One glutamate stands out at this site: it sits on a helix of the target, beside an exposed strand, and it offers a negative charge among many nonpolar neighbours. The target is mitochondrial 2,4-dienoyl-CoA reductase 1, an enzyme that helps break down unsaturated fatty acids. The binder is a 70-residue miniprotein. All structures and binding effects described here are computed predictions; none has been measured.

Target sequence: VAAITRLVGKAAPIPALCPQGLGEPRRRASDDKSRPHASHFPAQAAPMLPPGTFAGKVAFVTGGGTGLGRGMVSMLSALGAQCVIASRKLDVLQQTAAEITAETGNKVHAVQCDVRDPASVKAAVDSAVEVAGLPQVIINNAAGNFVSPSERLSPNAWRTITDIVLNGSAFVTLDLGKRLIQAGKGAAFLAITTIYAESGSGFVVPSAAAKAGVEAMYKSLAAEWGRYGMRFNVIQPGPIRTK
Starting binder sequence: MGRSRTYRFPGGSDFPVRVTTFNDDDDDDDDELLAAIEDYIENGDFDDDVDDDHHLILLAMMVLRKEDSS

A model of the two together, with the target as the first chain:
Amino acid sequence: VAAITRLVGKAAPIPALCPQGLGEPRRRASDDKSRPHASHFPAQAAPMLPPGTFAGKVAFVTGGGTGLGRGMVSMLSALGAQCVIASRKLDVLQQTAAEITAETGNKVHAVQCDVRDPASVKAAVDSAVEVAGLPQVIINNAAGNFVSPSERLSPNAWRTITDIVLNGSAFVTLDLGKRLIQAGKGAAFLAITTIYAESGSGFVVPSAAAKAGVEAMYKSLAAEWGRYGMRFNVIQPGPIRTK
Amino acid sequence: MGRSRTYRFPGGSDFPVRVTTFNDDDDDDDDELLAAIEDYIENGDFDDDVDDDHHLILLAMMVLRKEDSS
């Protein structure tokens, strides 16, 4: 039978949140048991995130050249966004930007940025506005980590991690937020933190502390800037198993 | 203030992720988002070989998307 359900798994009473469509049977492609199973496709993304979900949006992503940041940029770009990726390593960013642009057909722009330096942040955001427009999707993902027993932790290691993670997130968020308020535009801010920011963990004390500070900053900014149409959220991964 | 849920993706890793939203003016919308994420995870067809970064990327997209229809 072609019990075709284009949008399965969701009653989606709020269309803005939950597109239907997982396991959707179709009259054409049909529910033929001999056809390829959904395991041949990354089915988890398609029904919730239709093509063009971020069309017309400019995204600003720190740490977007590698790892999780690159993955988020690739998906934003595949979903229609113009992305600006920012880090200290411009050559890595340029290679990533070229690769993702070729894969998705949507432009990714590389800008050099040391998030620890407010002047560098301003220049990077100026460049983003010039080449792509004012970002309304912002991911604070630049991270530093240093695994050490706390009794062996140098003050410089502490300062470096808190500067990158906490101060860097603050400088990016405050610069963009000010511009967004002045332009009368809302935005979505996301920070990648850690489950340990709330529960704590040994041997990553500066990172856990800085990320807890980012969460506190977002909580306070949500109270101040919610009236400007700004949303603030965090994703707090636990231990990541990469293979 | 703030809403949190912890999710566990099926598949080989059983990796926990917490999502926290701070948008108290939209409490019902945030609750609906967190429930939609749970429903997506429950009904998703996750390959056993999908790594934790893929799950995080999908969560990020769901949290960041903005719908203009009402």

The glutamate is Glu198 of the target, and Arg18 of the starting binder forms a salt bridge with it. Arg18 lies on a binder strand that pairs, backbone to backbone, with the target strand running from Met230 to Pro237. Past the end of that strand, Phe22 of the binder rests on Tyr218, Lys219 and Phe232. The binder's second helix covers a nonpolar surface that includes target residues Leu49, Leu68, Met72, Met75 and Leu190. Each variant below is compared with the working design, which at first is the starting binder.

The first variant is D39Q/E67R. Asp39 is on the binder's first helix and Glu67 is in the loop after the second; neither has a steady contact with the target. The variant is predicted to bind about as tightly as the working design, which stays unchanged. Gln39 still touches nothing, and Arg67 only grazes Arg231 of the target. The pose shifts a little, and binder Asn23 trades its hydrogen bond to Asn233 for one to the backbone of Met230. Both positions probably matter little because they lie outside the main contact surface.

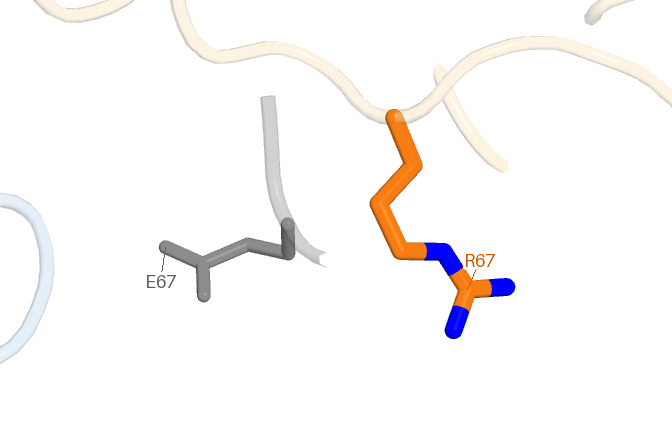
Close-up of E67R, with the old side chain in gray and the new one in orange; no target residue, which would be blue, is close enough to be drawn. Dashes in these pictures mark polar contacts in a single prediction; a bond that most other predictions lack is treated as absent in the text.

The variant V17F/L64S changes two nonpolar positions. Val17, on the pairing strand, sits against Pro237 of the target. Leu64, near the end of the second helix, is buried against Phe54, Val137, Ile139, Ala188 and Leu190, and its backbone hydrogen-bonds to Arg231. The variant is a far poorer predicted binder, and the working design is kept. The model gives no reliable placement for it, so the new contacts are unknown. A small, polar serine probably cannot replace leucine in such nonpolar surroundings, but the larger Phe17 may contribute too.

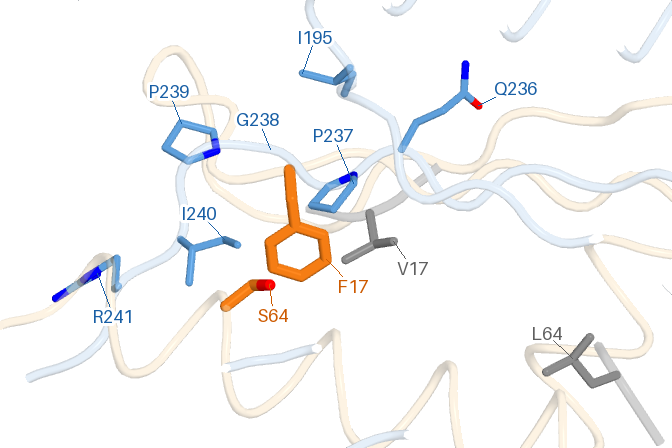
Close-up of V17F and L64S, with target residues including Ile195, Gln236, Pro237 and Ile240.

In D29W/D47N, Asp29 is on the first helix and Asp47 is in the loop between the helices. Neither steadily touches the target. Predicted affinity is essentially unchanged, and the working design remains as it was. Trp29 and Asn47 also make no steady contact. Elsewhere, binder Glu32 comes to rest on Met48, while Asn23 loses its hydrogen bond to Asn233. The contacts do not show whether these small changes offset each other.

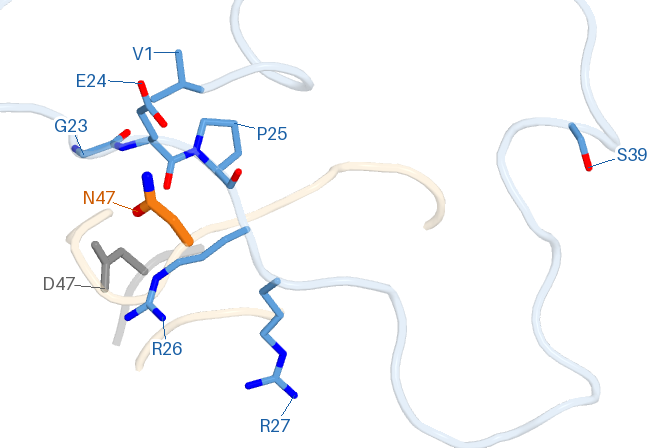
Close-up of D47N, with target residues including Glu24, Pro25, Arg26 and Arg27.

The variant L59Q/A60S alters neighbours on the second helix. Leu59 grazes Ile235 of the target, and Ala60 rests on Met72. These substitutions are expected to reduce affinity, so they are not carried forward. Gln59 has no steady contact, and Ser60 lies against Val147 in a different pose. Both substitutions add polarity where the neighbours are nonpolar, which is a plausible cause, although the pair cannot be separated.

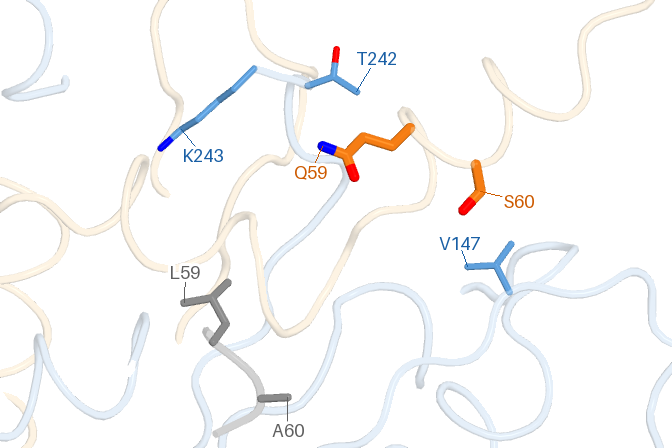
Close-up of L59Q and A60S, with target residues Val147, Thr242 and Lys243.

In F15T/V50A, Phe15 begins the pairing strand and packs against Ile240 of the target, while Val50, in the loop before the second helix, has no steady contact. The variant is predicted to bind more tightly and becomes the working design. Thr15 now sits against Gly238 and Pro239; Ala50 still makes no steady contact. A smaller, more polar side chain may suit this end of the strand better than phenylalanine, but the gain belongs to the pair.

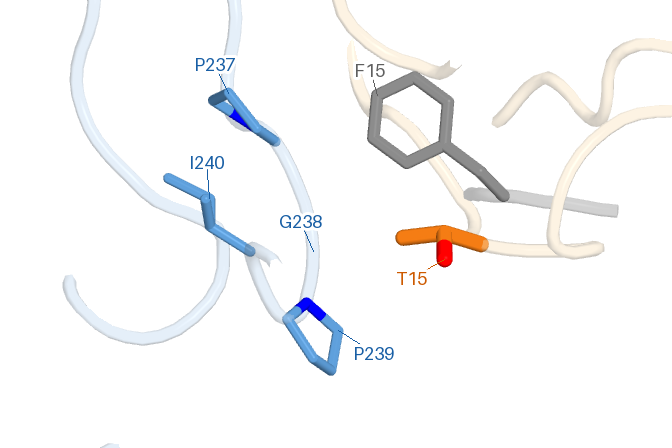
Close-up of F15T, with target residues Pro237, Gly238, Pro239 and Ile240.

The variant D14G/F22I is built on that design. Asp14 has no steady contact. Phe22 covers Glu215, Tyr218, Lys219, Phe232 and Val234 of the target and pairs with Phe232 through the backbone. By the score the variant is inferior, and the working design stands. Ile22 keeps the backbone pairing and touches Tyr218, Lys219 and Phe232, but no longer packs on Glu215 or Val234. Isoleucine is smaller and lacks an aromatic ring, so it probably covers this patch less well; a contribution from Gly14 cannot be excluded.

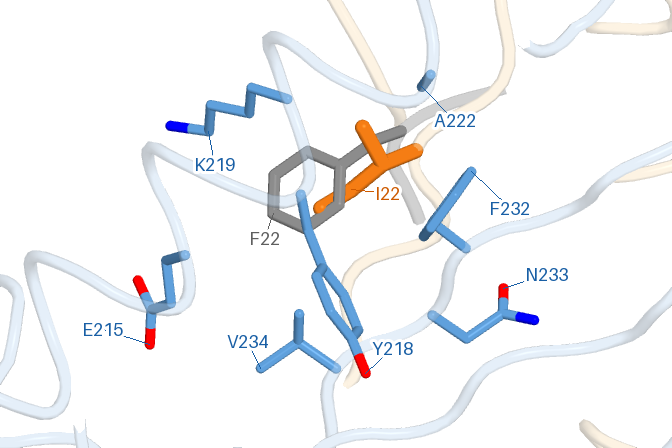
Close-up of F22I, with target residues including Glu215, Tyr218, Lys219 and Phe232.

In T21V/D45E, Thr21 of the strand rests on Asn233 of the target, and Asp45, in the loop between the helices, grazes Pro42. The variant is expected to be a weaker binder and is set aside. Val21 only grazes Asn233, Glu45 grazes Val8, and binder Arg65 loses its packing on Met48. Valine is close to threonine in size but has no hydroxyl group, which may make it a poorer neighbour for the polar Asn233. The result applies to both substitutions together.

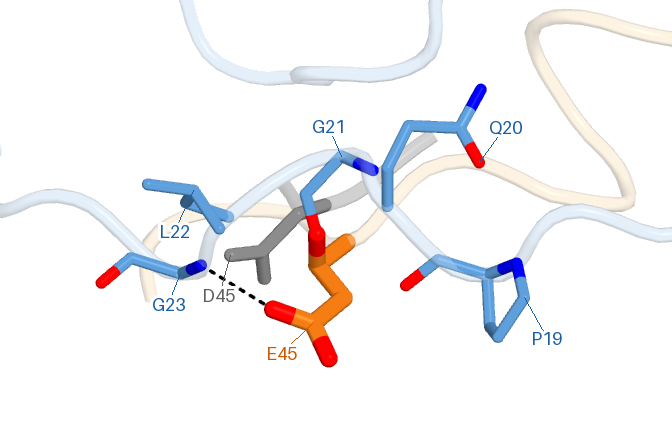
Close-up of D45E, with target residues Pro19, Gln20, Gly21, Leu22 and Gly23.

The variant A35D/D53Q places one substitution on each helix. Ala35 has no steady contact, and Asp53 grazes Ile4 and Leu68 of the target. The variant is a better predicted binder and becomes the working design. Asp35 remains free of the target, while Gln53 now packs on Leu68. Binder residues Ala36, Leu56 and Val63 also gain packing on Met48, Ile240 and Ile235, respectively. Glutamine is longer than aspartate and uncharged, so it plausibly suits Leu68 better, though Asp35 was not tested separately.

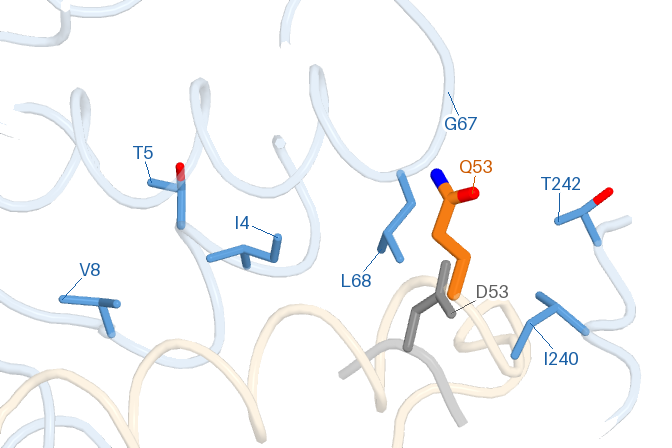
Close-up of D53Q, with target residues including Ile4, Leu68, Ile240 and Thr242.

In V17A/T21Y, both positions are on the pairing strand: Val17 packs on Pro237 of the target and Thr21 on Asn233. The variant is predicted to bind much more weakly, and the working design is retained. Ala17 only grazes Gln236 and Pro237, and Tyr21 only grazes Phe232 and Asn233. Binder Pro16 and Val63 also lose packing, on Ile195 and Ile235. Alanine is probably too small to cover Pro237 well, while the bulky tyrosine may disturb its surroundings; the two effects are not separated.

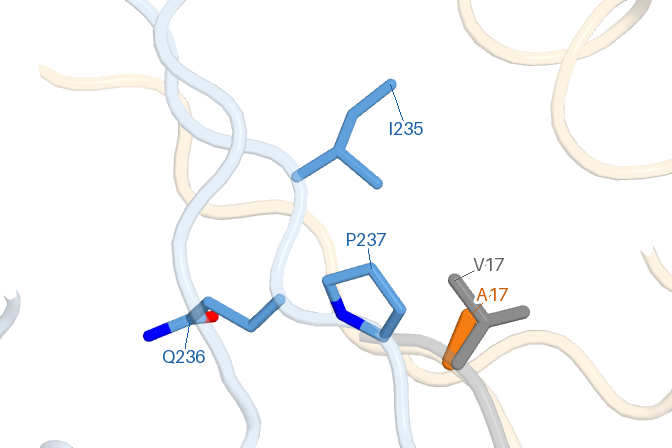
Close-up of V17A, with target residues Ile235, Gln236 and Pro237.

The variant H54F/L64Y changes two residues of the second helix. His54 has no steady contact, whereas Leu64 has the same five nonpolar neighbours as before and a backbone hydrogen bond to Arg231. By the score this variant is far inferior, and neither substitution is adopted. Phe54 and Tyr64 both lack steady contacts, and the pose is different. Tyrosine is larger than leucine and carries a polar hydroxyl, so it probably does not fit the space leucine fills, although Phe54 might also have an effect.

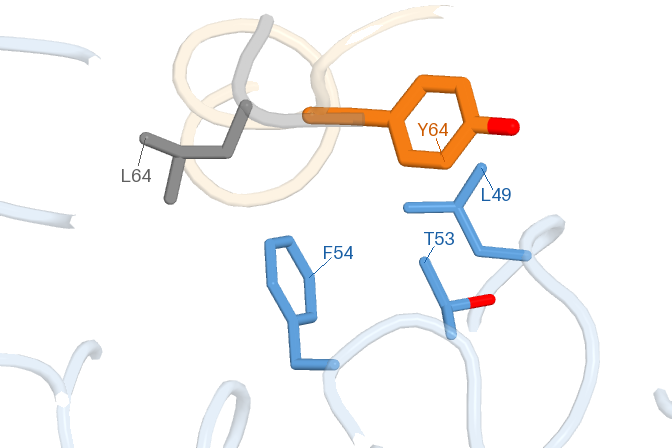
Close-up of L64Y, with target residues Leu49, Thr53 and Phe54.

N23E is a single substitution in the loop after the strand. Asn23 packs on Arg231 of the target, and its side chain hydrogen-bonds to the backbone of Phe232 and to Asn233. The substitution is expected to reduce affinity, and asparagine is kept. Glu23 merely grazes Arg231, and the pose shifts. The opposite charges of glutamate and Arg231 apparently do not make up for the lost hydrogen bonds.

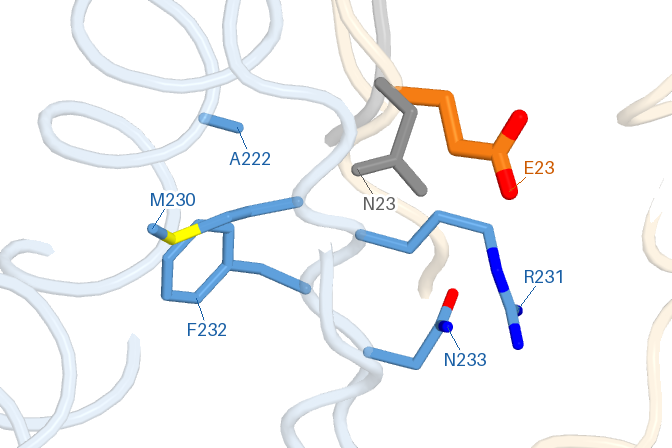
Close-up of N23E, with target residues including Met230, Arg231, Phe232 and Asn233.

M61A shortens a side chain on the second helix. Met61 packs on Leu49, Met72, Met75, Leu76 and Leu79 of the target. Predicted binding is nearly the same, and the working design keeps its methionine. Ala61 retains contact with Leu49 and Met75 only. The contacts alone do not explain why losing the other three costs so little.

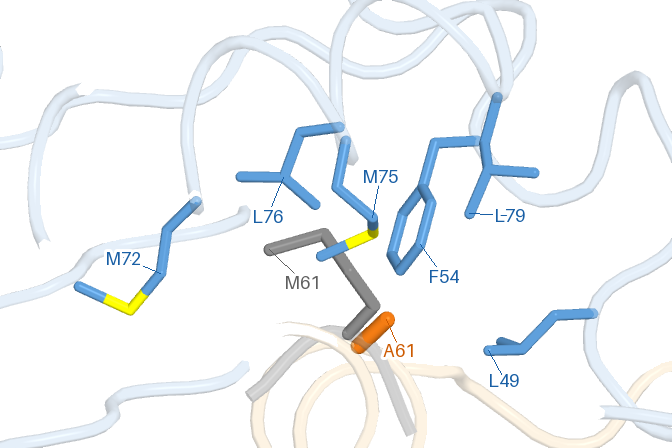
Close-up of M61A, with target residues including Leu49, Met72, Met75 and Leu79.

L58I is another single substitution on the second helix. Leu58 grazes Leu49 and Met75 of the target. The variant is expected to be a stronger binder and becomes the working design. Ile58 now packs firmly on Leu49. The two side chains are equally nonpolar and equal in atom count, so the different branching probably accounts for the better fit.

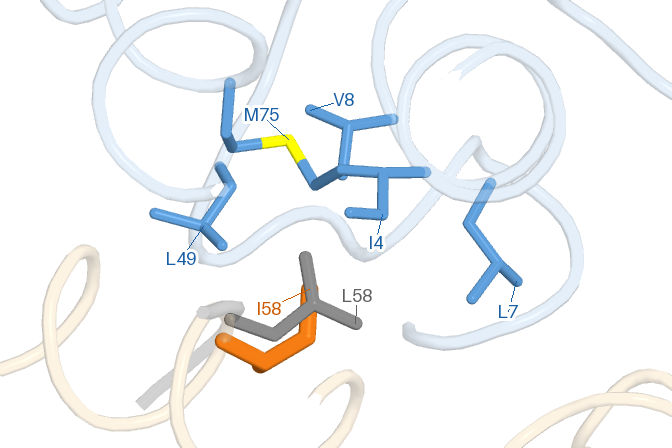
Close-up of L58I, with target residues including Ile4, Val8, Leu49 and Met75.

In D45E/V63Y, Asp45 has no steady contact in the current pose, while Val63, on the second helix, packs on Asn233 and Ile235 of the target. The variant is a far poorer predicted binder, and the working design is unchanged. Glu45 touches nothing steadily; Tyr63 lies against Leu68, Gly71 and Met75 in a different pose. Tyrosine is probably too large for the place valine occupies, though the result covers both substitutions.

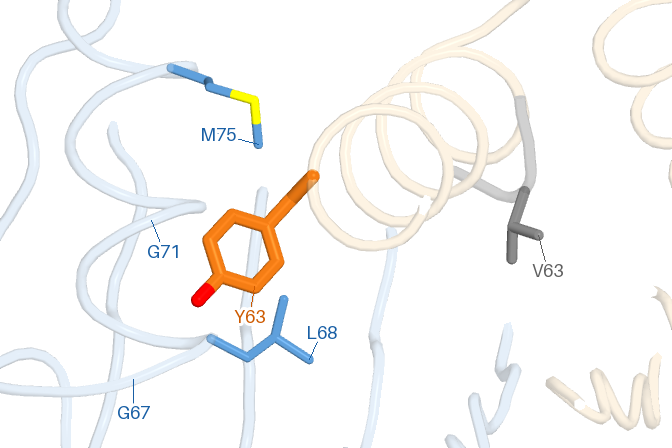
Close-up of V63Y, with target residues Gly67, Leu68, Gly71 and Met75.

R18L tests the partner of Glu198 by itself. Arg18 forms the salt bridge, packs on Gln236 of the target and pairs with its backbone. The variant is predicted to bind more weakly, and arginine stays. Leu18 keeps both contacts with Gln236 but loses the salt bridge. Binder Pro16, Thr20 and Asp52 also lose contacts, with Ile195, Gln236 and Ile240. Leucine has no charge to offer Glu198, which is the likeliest cause.

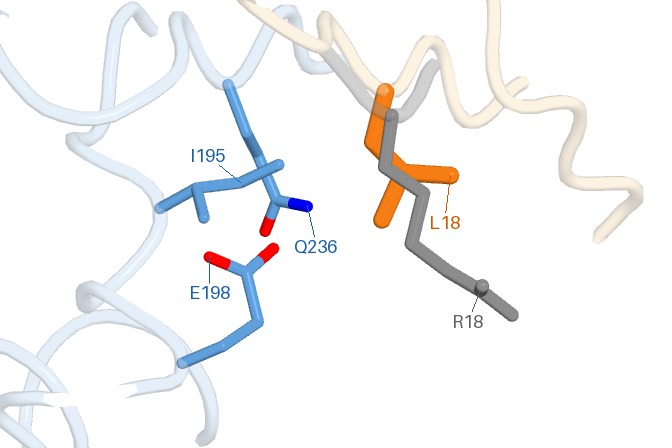
Close-up of R18L, with target residues Ile195, Glu198 and Gln236.

The best design overall is therefore the one carrying F15T, V50A, A35D, D53Q and L58I, and it is predicted to bind far more tightly than the starting binder.

Final binder sequence: MGRSRTYRFPGGSDTPVRVTTFNDDDDDDDDELLDAIEDYIENGDFDDDADDQHHLIILAMMVLRKEDSS

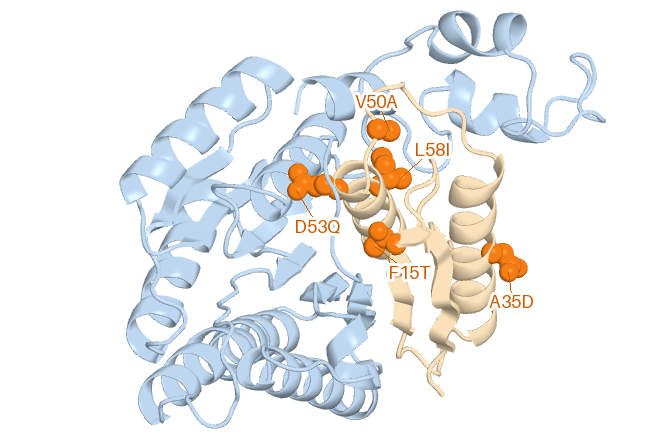
The whole final complex, with the target in pale blue, the binder in pale orange and the side chains that differ from the start shown as orange spheres.

The predictions favor a binder that pairs its strand with the target's exposed strand and lays a nonpolar helix beside it. On the strand, position 18 needs a positive charge for Glu198, since leucine alone there is predicted to cost affinity. Position 23 needs asparagine's hydrogen bonds more than a negative charge. Position 22 seems to favor a broad aromatic ring, position 17 a mid-sized valine and position 21 threonine, although the alternatives were tried only in pairs. Threonine at position 15 is part of a favorable pair.

On the helix, position 64 appears to need leucine: serine and tyrosine both accompany large predicted losses, each beside a second substitution. Valine at position 63 and small or nonpolar residues at 59 and 60 look preferable, with the same caution. Isoleucine at 58 is supported on its own, glutamine at 53 only together with Asp35. Position 61 tolerates alanine. What to avoid is polarity or excess bulk against the nonpolar surface, and the loss of charge opposite Glu198. Substitutions away from the contact surface, such as those at 29, 39 and 47, change little in these predictions.